The target was a BMC domain-containing protein from Hyphomicrobiales.

Target sequence: MVFIEVKSLGGINYLRAADVVAVQYVEPRKSTVVLGTGALIQCVEAAKDIAERVEAAVAATAAGLKG

Starting minibinder sequence: SEEEVTFEWYVVDKDGKYFIRLKFKQISDDKISSVELTAEALSGASEKSKLFKELLESLKELLKKALKTAKSISDVKNEIVDLIIAAKKNDQ

In silico complex, binder last:
């Protein structure tokens, strides 16, 4: 199980990468993470950066399972 | 005058991600005049995947309805989030 760190309005959050469904662009340095439960996390990071972080975490998990 | 509002999402999948952009033009708070949908598979994700096909079909139907009804862009955004979650659940 791989976690990612995101900077939210309330501070730093640790999210299971597998729980992230989508990342919504809000502003250049603001985004909203959509979790599988429907929960929304308001973040102070670019949507593209968080999406790449999730993608990398998922890829690392898959590589570990095969390797 | 018309106002333009843009929404963008990265939809995460096991084999990459999808990028979705919607550009809305609205005449008033509850009257959408047009929408432009852009969708792209990134990082090796397939445009032929069940997830991508179902998501696009659901989005097109939602947008057709939104253009015919008195809906706010905020309501449409919330419905889109629900569609993305549902598409991910159906892909499992």
């Amino acid at each position: 199980m791989v976690f990612i760190e995101v900077k939210s309005l309330g501070g730093i959050n640790y999210l299971r990468a597998a729980d992230v469904v989508a990342v919504q662009y809000v502003e250049p340095r603001k985004s909203t993470v959509v979790l599988g439960t429907g929960a929304l996390i308001q973040c102070v990071e670019a949507a593209k950066d968080i999406a790449e972080r999730v993608e990398a975490a998922v890829a690392a998990t898959a590589a570990g399972l095969k390797g | 005058s018309e106002e333009e509002v843009t929404f963008e999402w990265y939809v995460v999948d096991k084999d990459g991600k999808y990028f979705i952009r919607l550009k809305f033009k609205q005449i008033s708070d509850d009257k959408i005049s047009s929408v432009e949908l852009t969708a792209e598979a990134l990082s090796g994700a397939s445009e032929k995947s069940k997830l991508f096909k179902e998501l696009l079909e659901s989005l097109k139907e939602l947008l057709k309805k939104a253009l015919k009804t008195a809906k706010s862009i905020s309501d449409v955004k919330n419905e889109i989030v629900d569609l993305i979650i549902a598409a991910k659940k159906n892909d499992q």

However plausible they look, the structures and binding effects described here were computed, not measured.

## Variant 1

The first changes to the binder were p.Glu3Lys/p.Val12Phe/p.Lys25Glu. Val12, in the first strand, made a backbone hydrogen bond with target Val21 and rested against target Val54, while Glu3 and Lys25 had no lasting target contact. The predicted consequence for complex formation was negligible, so the starting sequence remained the working design. Phe12 kept those contacts and spread over target Val20 to Val23 and Ala51, but touching more surface brought no evident benefit.

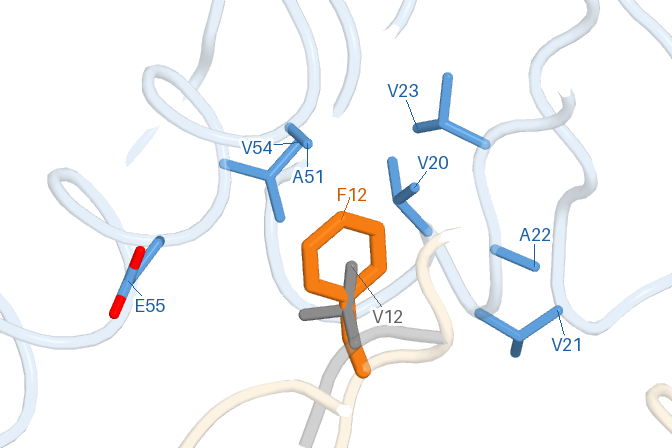
The p.Val12Phe change (old side chain gray, new orange) among target residues (blue) including Val21, Ala51 and Val54. The close-ups each come from a single predicted structure, whose polar contacts are dashed; the text goes by what most predictions agree on, which may be fewer bonds.

## Variant 2

In p.Glu8Gln/p.Val12Gln/p.Lys14Arg, the replaced Glu8 and Val12 had paired with the backbone of target Tyr25 and Val21, and Lys14 had grazed target Val58. These changes lowered the binder's predicted affinity. No reliable pose emerged, but polar glutamine probably suited the hydrophobic surroundings of position 12 poorly.

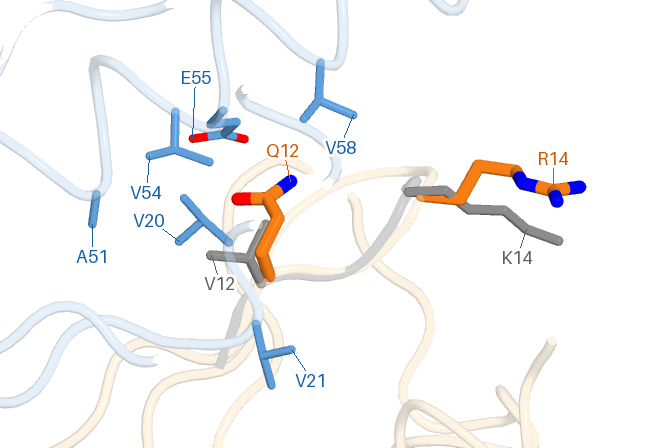
The p.Val12Gln/p.Lys14Arg changes near target Val21, Val54 and Val58.

## Variant 3

The p.Val11Ala/p.Lys77Ser/p.Lys89Glu variant altered light contacts: Val11 with target Val21 and Ala22, Lys77 with target Gln24, and Lys89 with target Gly36. I read the prediction as a large loss for binding. The binder could not be placed with confidence, and such faint original contacts did not explain the drop.

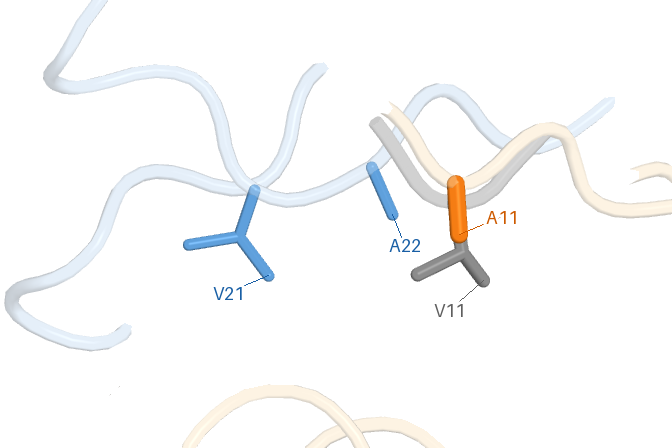
The p.Val11Ala change beside target Val21 and Ala22.

## Variant 4

Before p.Ser43Leu/p.Lys88Thr, the binder's loop residue Ser43 hydrogen-bonded to target Glu55, and Lys88, in its second helix, lay against target Val21. Binding-wise, this variant was predicted to be severely impaired. It had no dependable pose. Leucine lacks serine's hydroxyl and threonine lacks lysine's reach, so either contact may have failed.

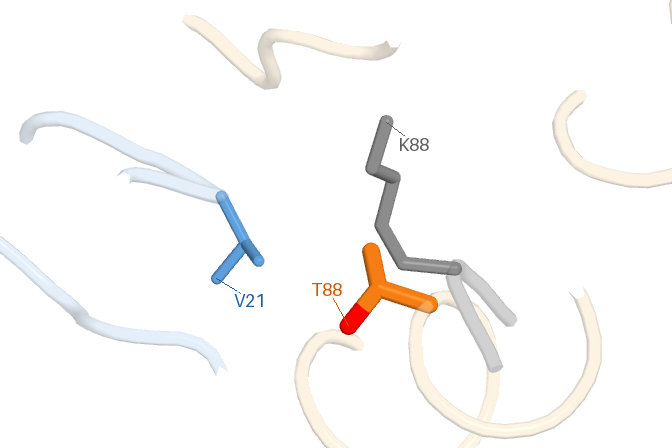
The p.Lys88Thr change beside target Val21.

## Variant 5

Both changes in p.Trp9Phe/p.Val12Leu fell in the first strand, where Trp9 leaned on target Gln24 and Val12 on target Val54. The computed consequence for complex formation was a large gain, and this became the working design. Phe9 still met Gln24, while Leu12 kept valine's contacts and added packing against target Val21, Ala22 and Ala51. Leucine plausibly fitted between the target's strand and helix better than short valine or rigid phenylalanine, although Phe9 may share the credit.

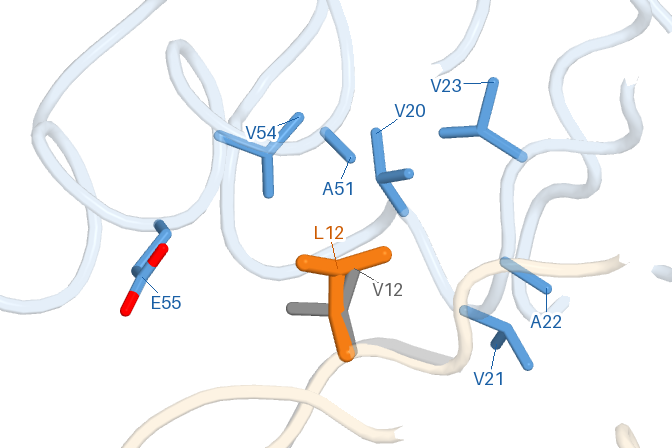
The p.Val12Leu change among target Val21, Ala22, Ala51 and Val54.

## Variant 6

Next came p.Phe9Leu/p.Val11Phe/p.Lys14His. Phe9 had packed against target Gln24, Val11 had brushed target Val21 and Ala22, and Lys14 had just reached target Val58. Together the changes sharply lowered modelled affinity. The new residues made similar contacts, and binder Phe7 and Lys17 gained packing on target Gln24 and Glu55. Binder Leu12, however, lost its packing on target Val21 and Ala22, suggesting a less snugly seated strand.

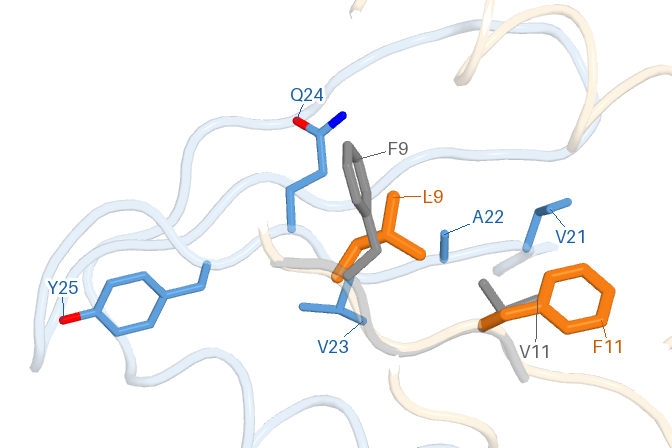
The p.Phe9Leu/p.Val11Phe changes along target Val21 to Tyr25.

## Variant 7

In p.Lys17Met/p.Ala41Pro/p.Leu51Phe, only Lys17, in the second strand, had a steady partner, forming a salt bridge with target Glu55. As I see it, the prediction was a non-event for binding, and the working design stayed. Met17 lay against target Ala51 and Glu55, so new packing may have offset the lost charge pair.

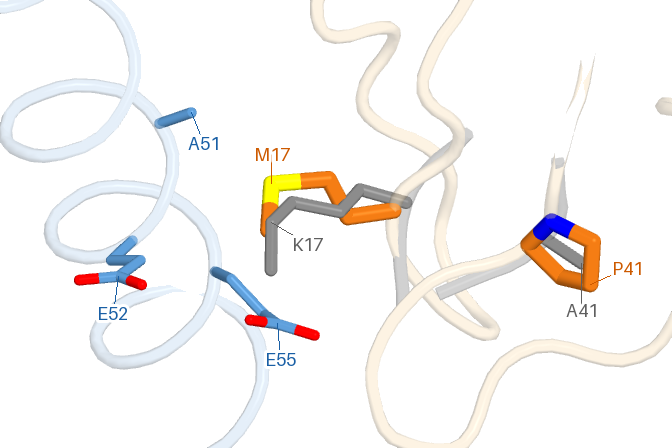
The p.Lys17Met/p.Ala41Pro changes with target Ala51, Glu52 and Glu55.

## Variant 8

The next pair was p.Tyr10Phe/p.Ile84Met. Tyr10 had bonded to the backbone of target Val23 and covered Ala47, Lys48 and Ala51 on the target's helix, while Ile84 skimmed target Val21 and Ala22. Predicted binding was essentially unchanged, and neither change was kept. Both new residues preserved those contacts, suggesting that tyrosine's hydroxyl was dispensable. Binder Lys77 and Lys88 gained hydrogen bonds to target Gln24 and the Val20 backbone, while binder Ser43 lost its bond to target Glu55.

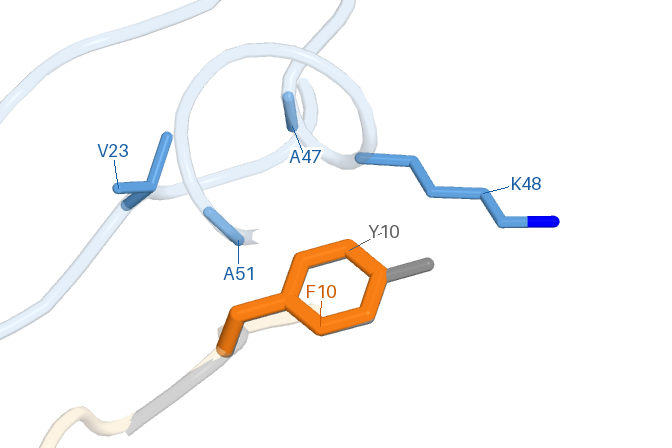
The p.Tyr10Phe change against target Val23, Ala47, Lys48 and Ala51.

## Variant 9

With p.Glu8Asp/p.Leu12Gln/p.Ile85Leu, the contacts involved were Glu8's backbone bond to target Tyr25, Leu12's seat between the target's strand and helix, and Ile85's packing against target Val34. For complex formation, the predicted consequence was a heavy loss. No trustworthy pose was found. As in variant 2, burying a polar amide at position 12 was a likely cost, though it was not tested alone.

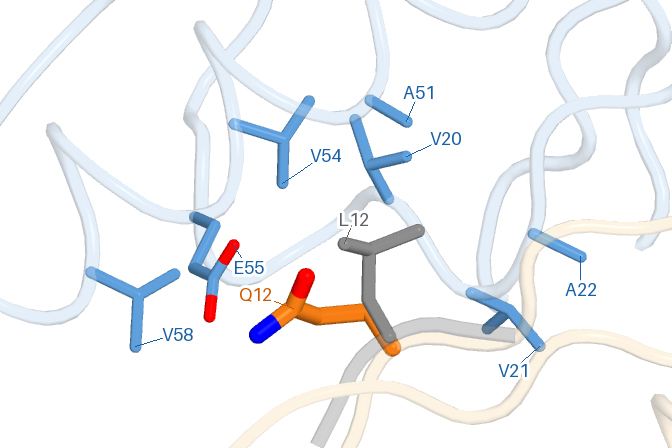
The p.Leu12Gln change among target Val21, Ala22, Ala51 and Val54.

## Variant 10

The p.Val11Ala/p.Lys17Glu/p.Ile85Leu variant replaced a light contact with target Val21 and Ala22, the salt-bridge partner of target Glu55, and a side chain resting on target Val34. It greatly reduced the binder's expected affinity. The pose was uncertain, but Glu17 could have repelled Glu55 in a way that neutral methionine would not. The other two changes had each appeared in earlier losses, leaving the blame unresolved.

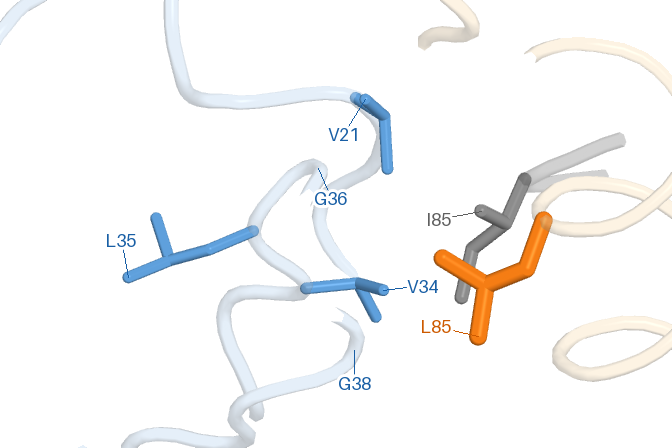
The p.Ile85Leu change near target Val21, Val34 and Gly38.

## Variant 11

In p.Tyr10Glu/p.Leu12Val/p.Ile85Val, the outgoing Tyr10 and Leu12 had packed against the target's helix, and Ile85 against target Val34. To my eye, the prediction was a major loss for binding. No convincing pose remained. Each change removed nonpolar surface, and Glu10 also put a charge where a ring had covered target alanines, which probably compounded the cost.

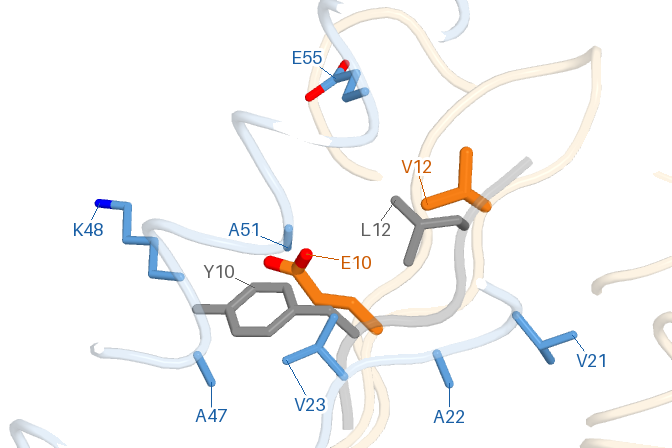
The p.Tyr10Glu/p.Leu12Val changes, overlaid on the earlier design's pose, near target Val21, Val23, Lys48 and Ala51.

## Variant 12

The p.Tyr10Phe/p.Thr38Glu variant revisited the ring covering target Ala47, Lys48 and Ala51, along with a third-strand residue that had no stable target contact. In terms of computed binding it was about the same, and it was not adopted. Phe10 reproduced tyrosine's contacts and Glu38 found no partner, again implying that the hydroxyl contributed little.

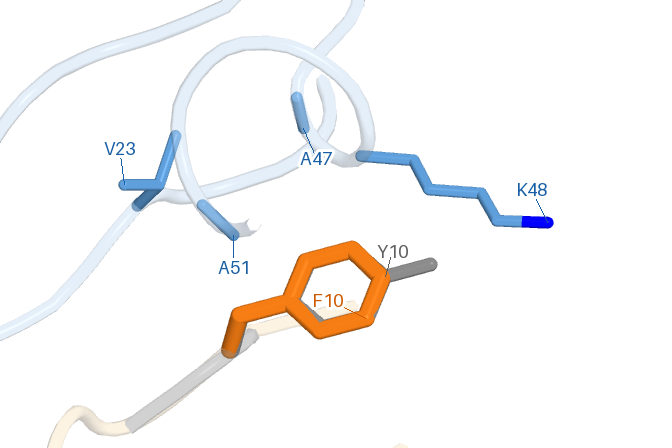
The p.Tyr10Phe change beside target Val23, Ala47, Lys48 and Ala51.

## Variant 13

Before p.Glu8Lys/p.Val11Met/p.Ser43Asp, Glu8 paired with target Tyr25, Val11 grazed target Val21 and Ala22, and Ser43 hydrogen-bonded to target Glu55. The modelled effect on complex formation was a large loss. Lys8 kept the backbone bond and added packing on Tyr25, and Met11 stayed peripheral, but Asp43 brought a negative charge close to Glu55. That repulsion was a plausible cause. Binder Val81 also lost its contact with target Val34, although binder Lys17 and Ile85 gained packing on target Glu55 and Gly38.

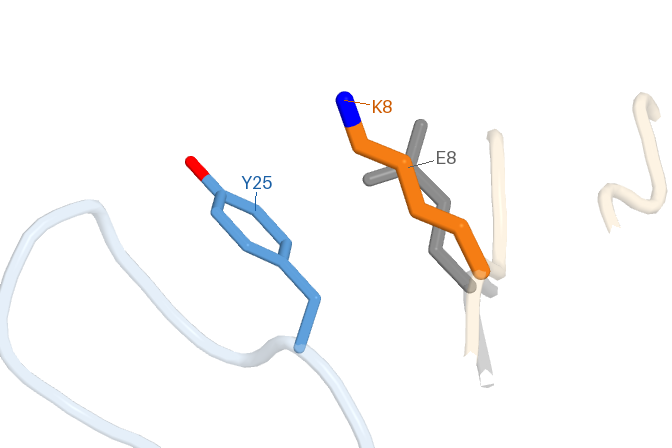
The p.Glu8Lys change beside target Tyr25.

## Variant 14

The p.Tyr10Phe/p.Lys53Thr/p.Lys77Asn variant changed the ring on the target's helix, a first-helix lysine without steady target contact, and a second-helix lysine that just reached target Gln24. It raised predicted affinity and became the working design. Phe10 kept its contacts, Thr53 made none, and Asn77 hydrogen-bonded to Gln24. Since Phe10 had twice looked neutral, Asn77 was the likeliest contributor. Lys77 had bonded to Gln24 in variant 8 without a net gain, so the shorter, less flexible side chain may have mattered.

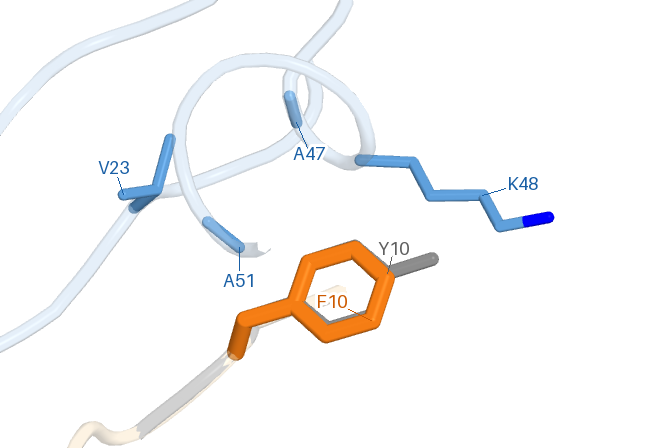
The p.Tyr10Phe change with target Val23, Ala47, Lys48 and Ala51.

## Variant 15

In p.Phe7Lys/p.Glu54Arg/p.Ile84Met, Phe7 had brushed target Gln24, Ile84 had skimmed target Val21 and Ala22, and Glu54 had no regular target partner. I took the prediction as a gain for binding, and all three changes entered the working design. The new residues engaged the target no more than the old. Binder Lys17 gained packing on target Ala51 while Leu12 lost its packing on target Val21, so the contacts offered no clear explanation.

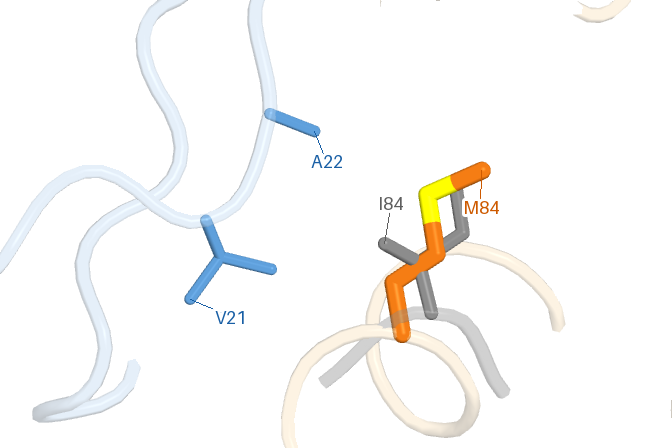
The p.Ile84Met change near target Val21 and Ala22.

## Variant 16

The p.Phe9Leu/p.Phe10Tyr variant altered neighboring rings, one against target Gln24 and the other against target Ala47, Lys48 and Ala51. Binding-wise, it was predicted to be strongly impaired, and it was set aside. The contacts persisted and did not explain the loss. Because tyrosine had been tolerated at position 10, and Leu9 also featured in variant 6, losing the flat aromatic face at position 9 seemed the likelier cause.

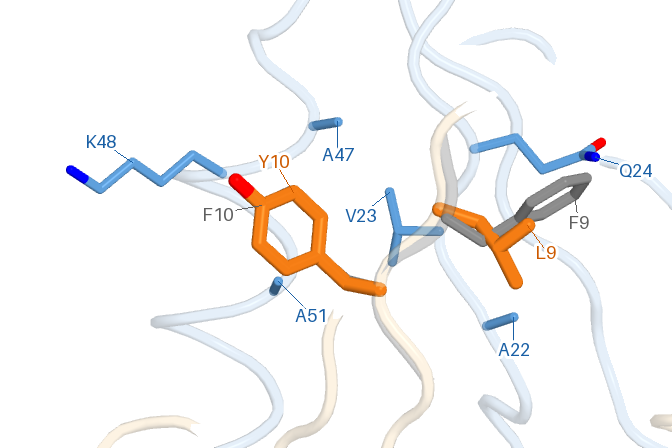
The p.Phe9Leu/p.Phe10Tyr changes near target Gln24, Ala47, Lys48 and Ala51.

## The resulting design

The best design was variant 15, predicted to bind far better than the start. It carried p.Phe7Lys/p.Trp9Phe/p.Tyr10Phe/p.Val12Leu/p.Lys53Thr/p.Glu54Arg/p.Lys77Asn/p.Ile84Met.

Final sequence: SEEEVTKEFFVLDKDGKYFIRLKFKQISDDKISSVELTAEALSGASEKSKLFTRLLESLKELLKKALKTAKSISDVNNEIVDLMIAAKKNDQ

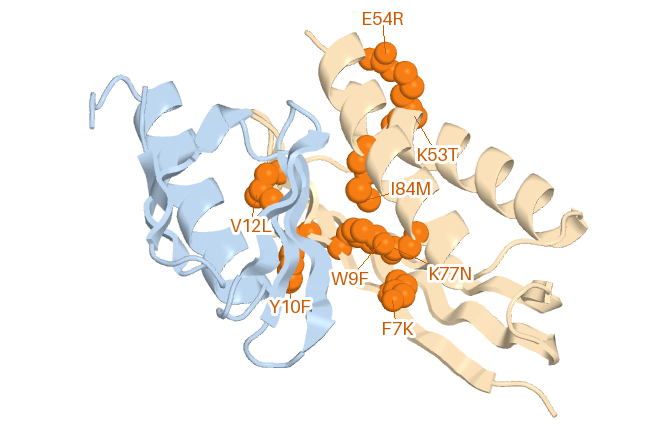
The whole final complex, with the target pale blue, the binder pale orange and side chains that differ from the start as orange spheres.

## What this target wants

The predictions favor a binder strand whose positions 8, 10 and 12 pair with the backbone of target Tyr25, Val23 and Val21. On that strand, they favor phenylalanine at 9 against target Gln24, phenylalanine or tyrosine at 10 against the target's helix, and leucine at 12 between target Ala22 and Val54. Support comes from binder Lys17 and Ser43 facing target Glu55, with methionine apparently tolerated at 17. In the binder's second helix, the favored arrangement has Asn77 bonding to target Gln24, hydrophobic Val81 and Ile85 covering target Val34, and Lys88 reaching target Val21.

The predictions disfavor glutamine at binder position 12, leucine at 9, glutamate at 10, and acidic residues at 17 or 43 near target Glu55. Every variant replacing binder Glu8, Val11, Lys14 or Ile85 also fared worse. Because changes always came in groups, each of these single-position preferences remains an inference.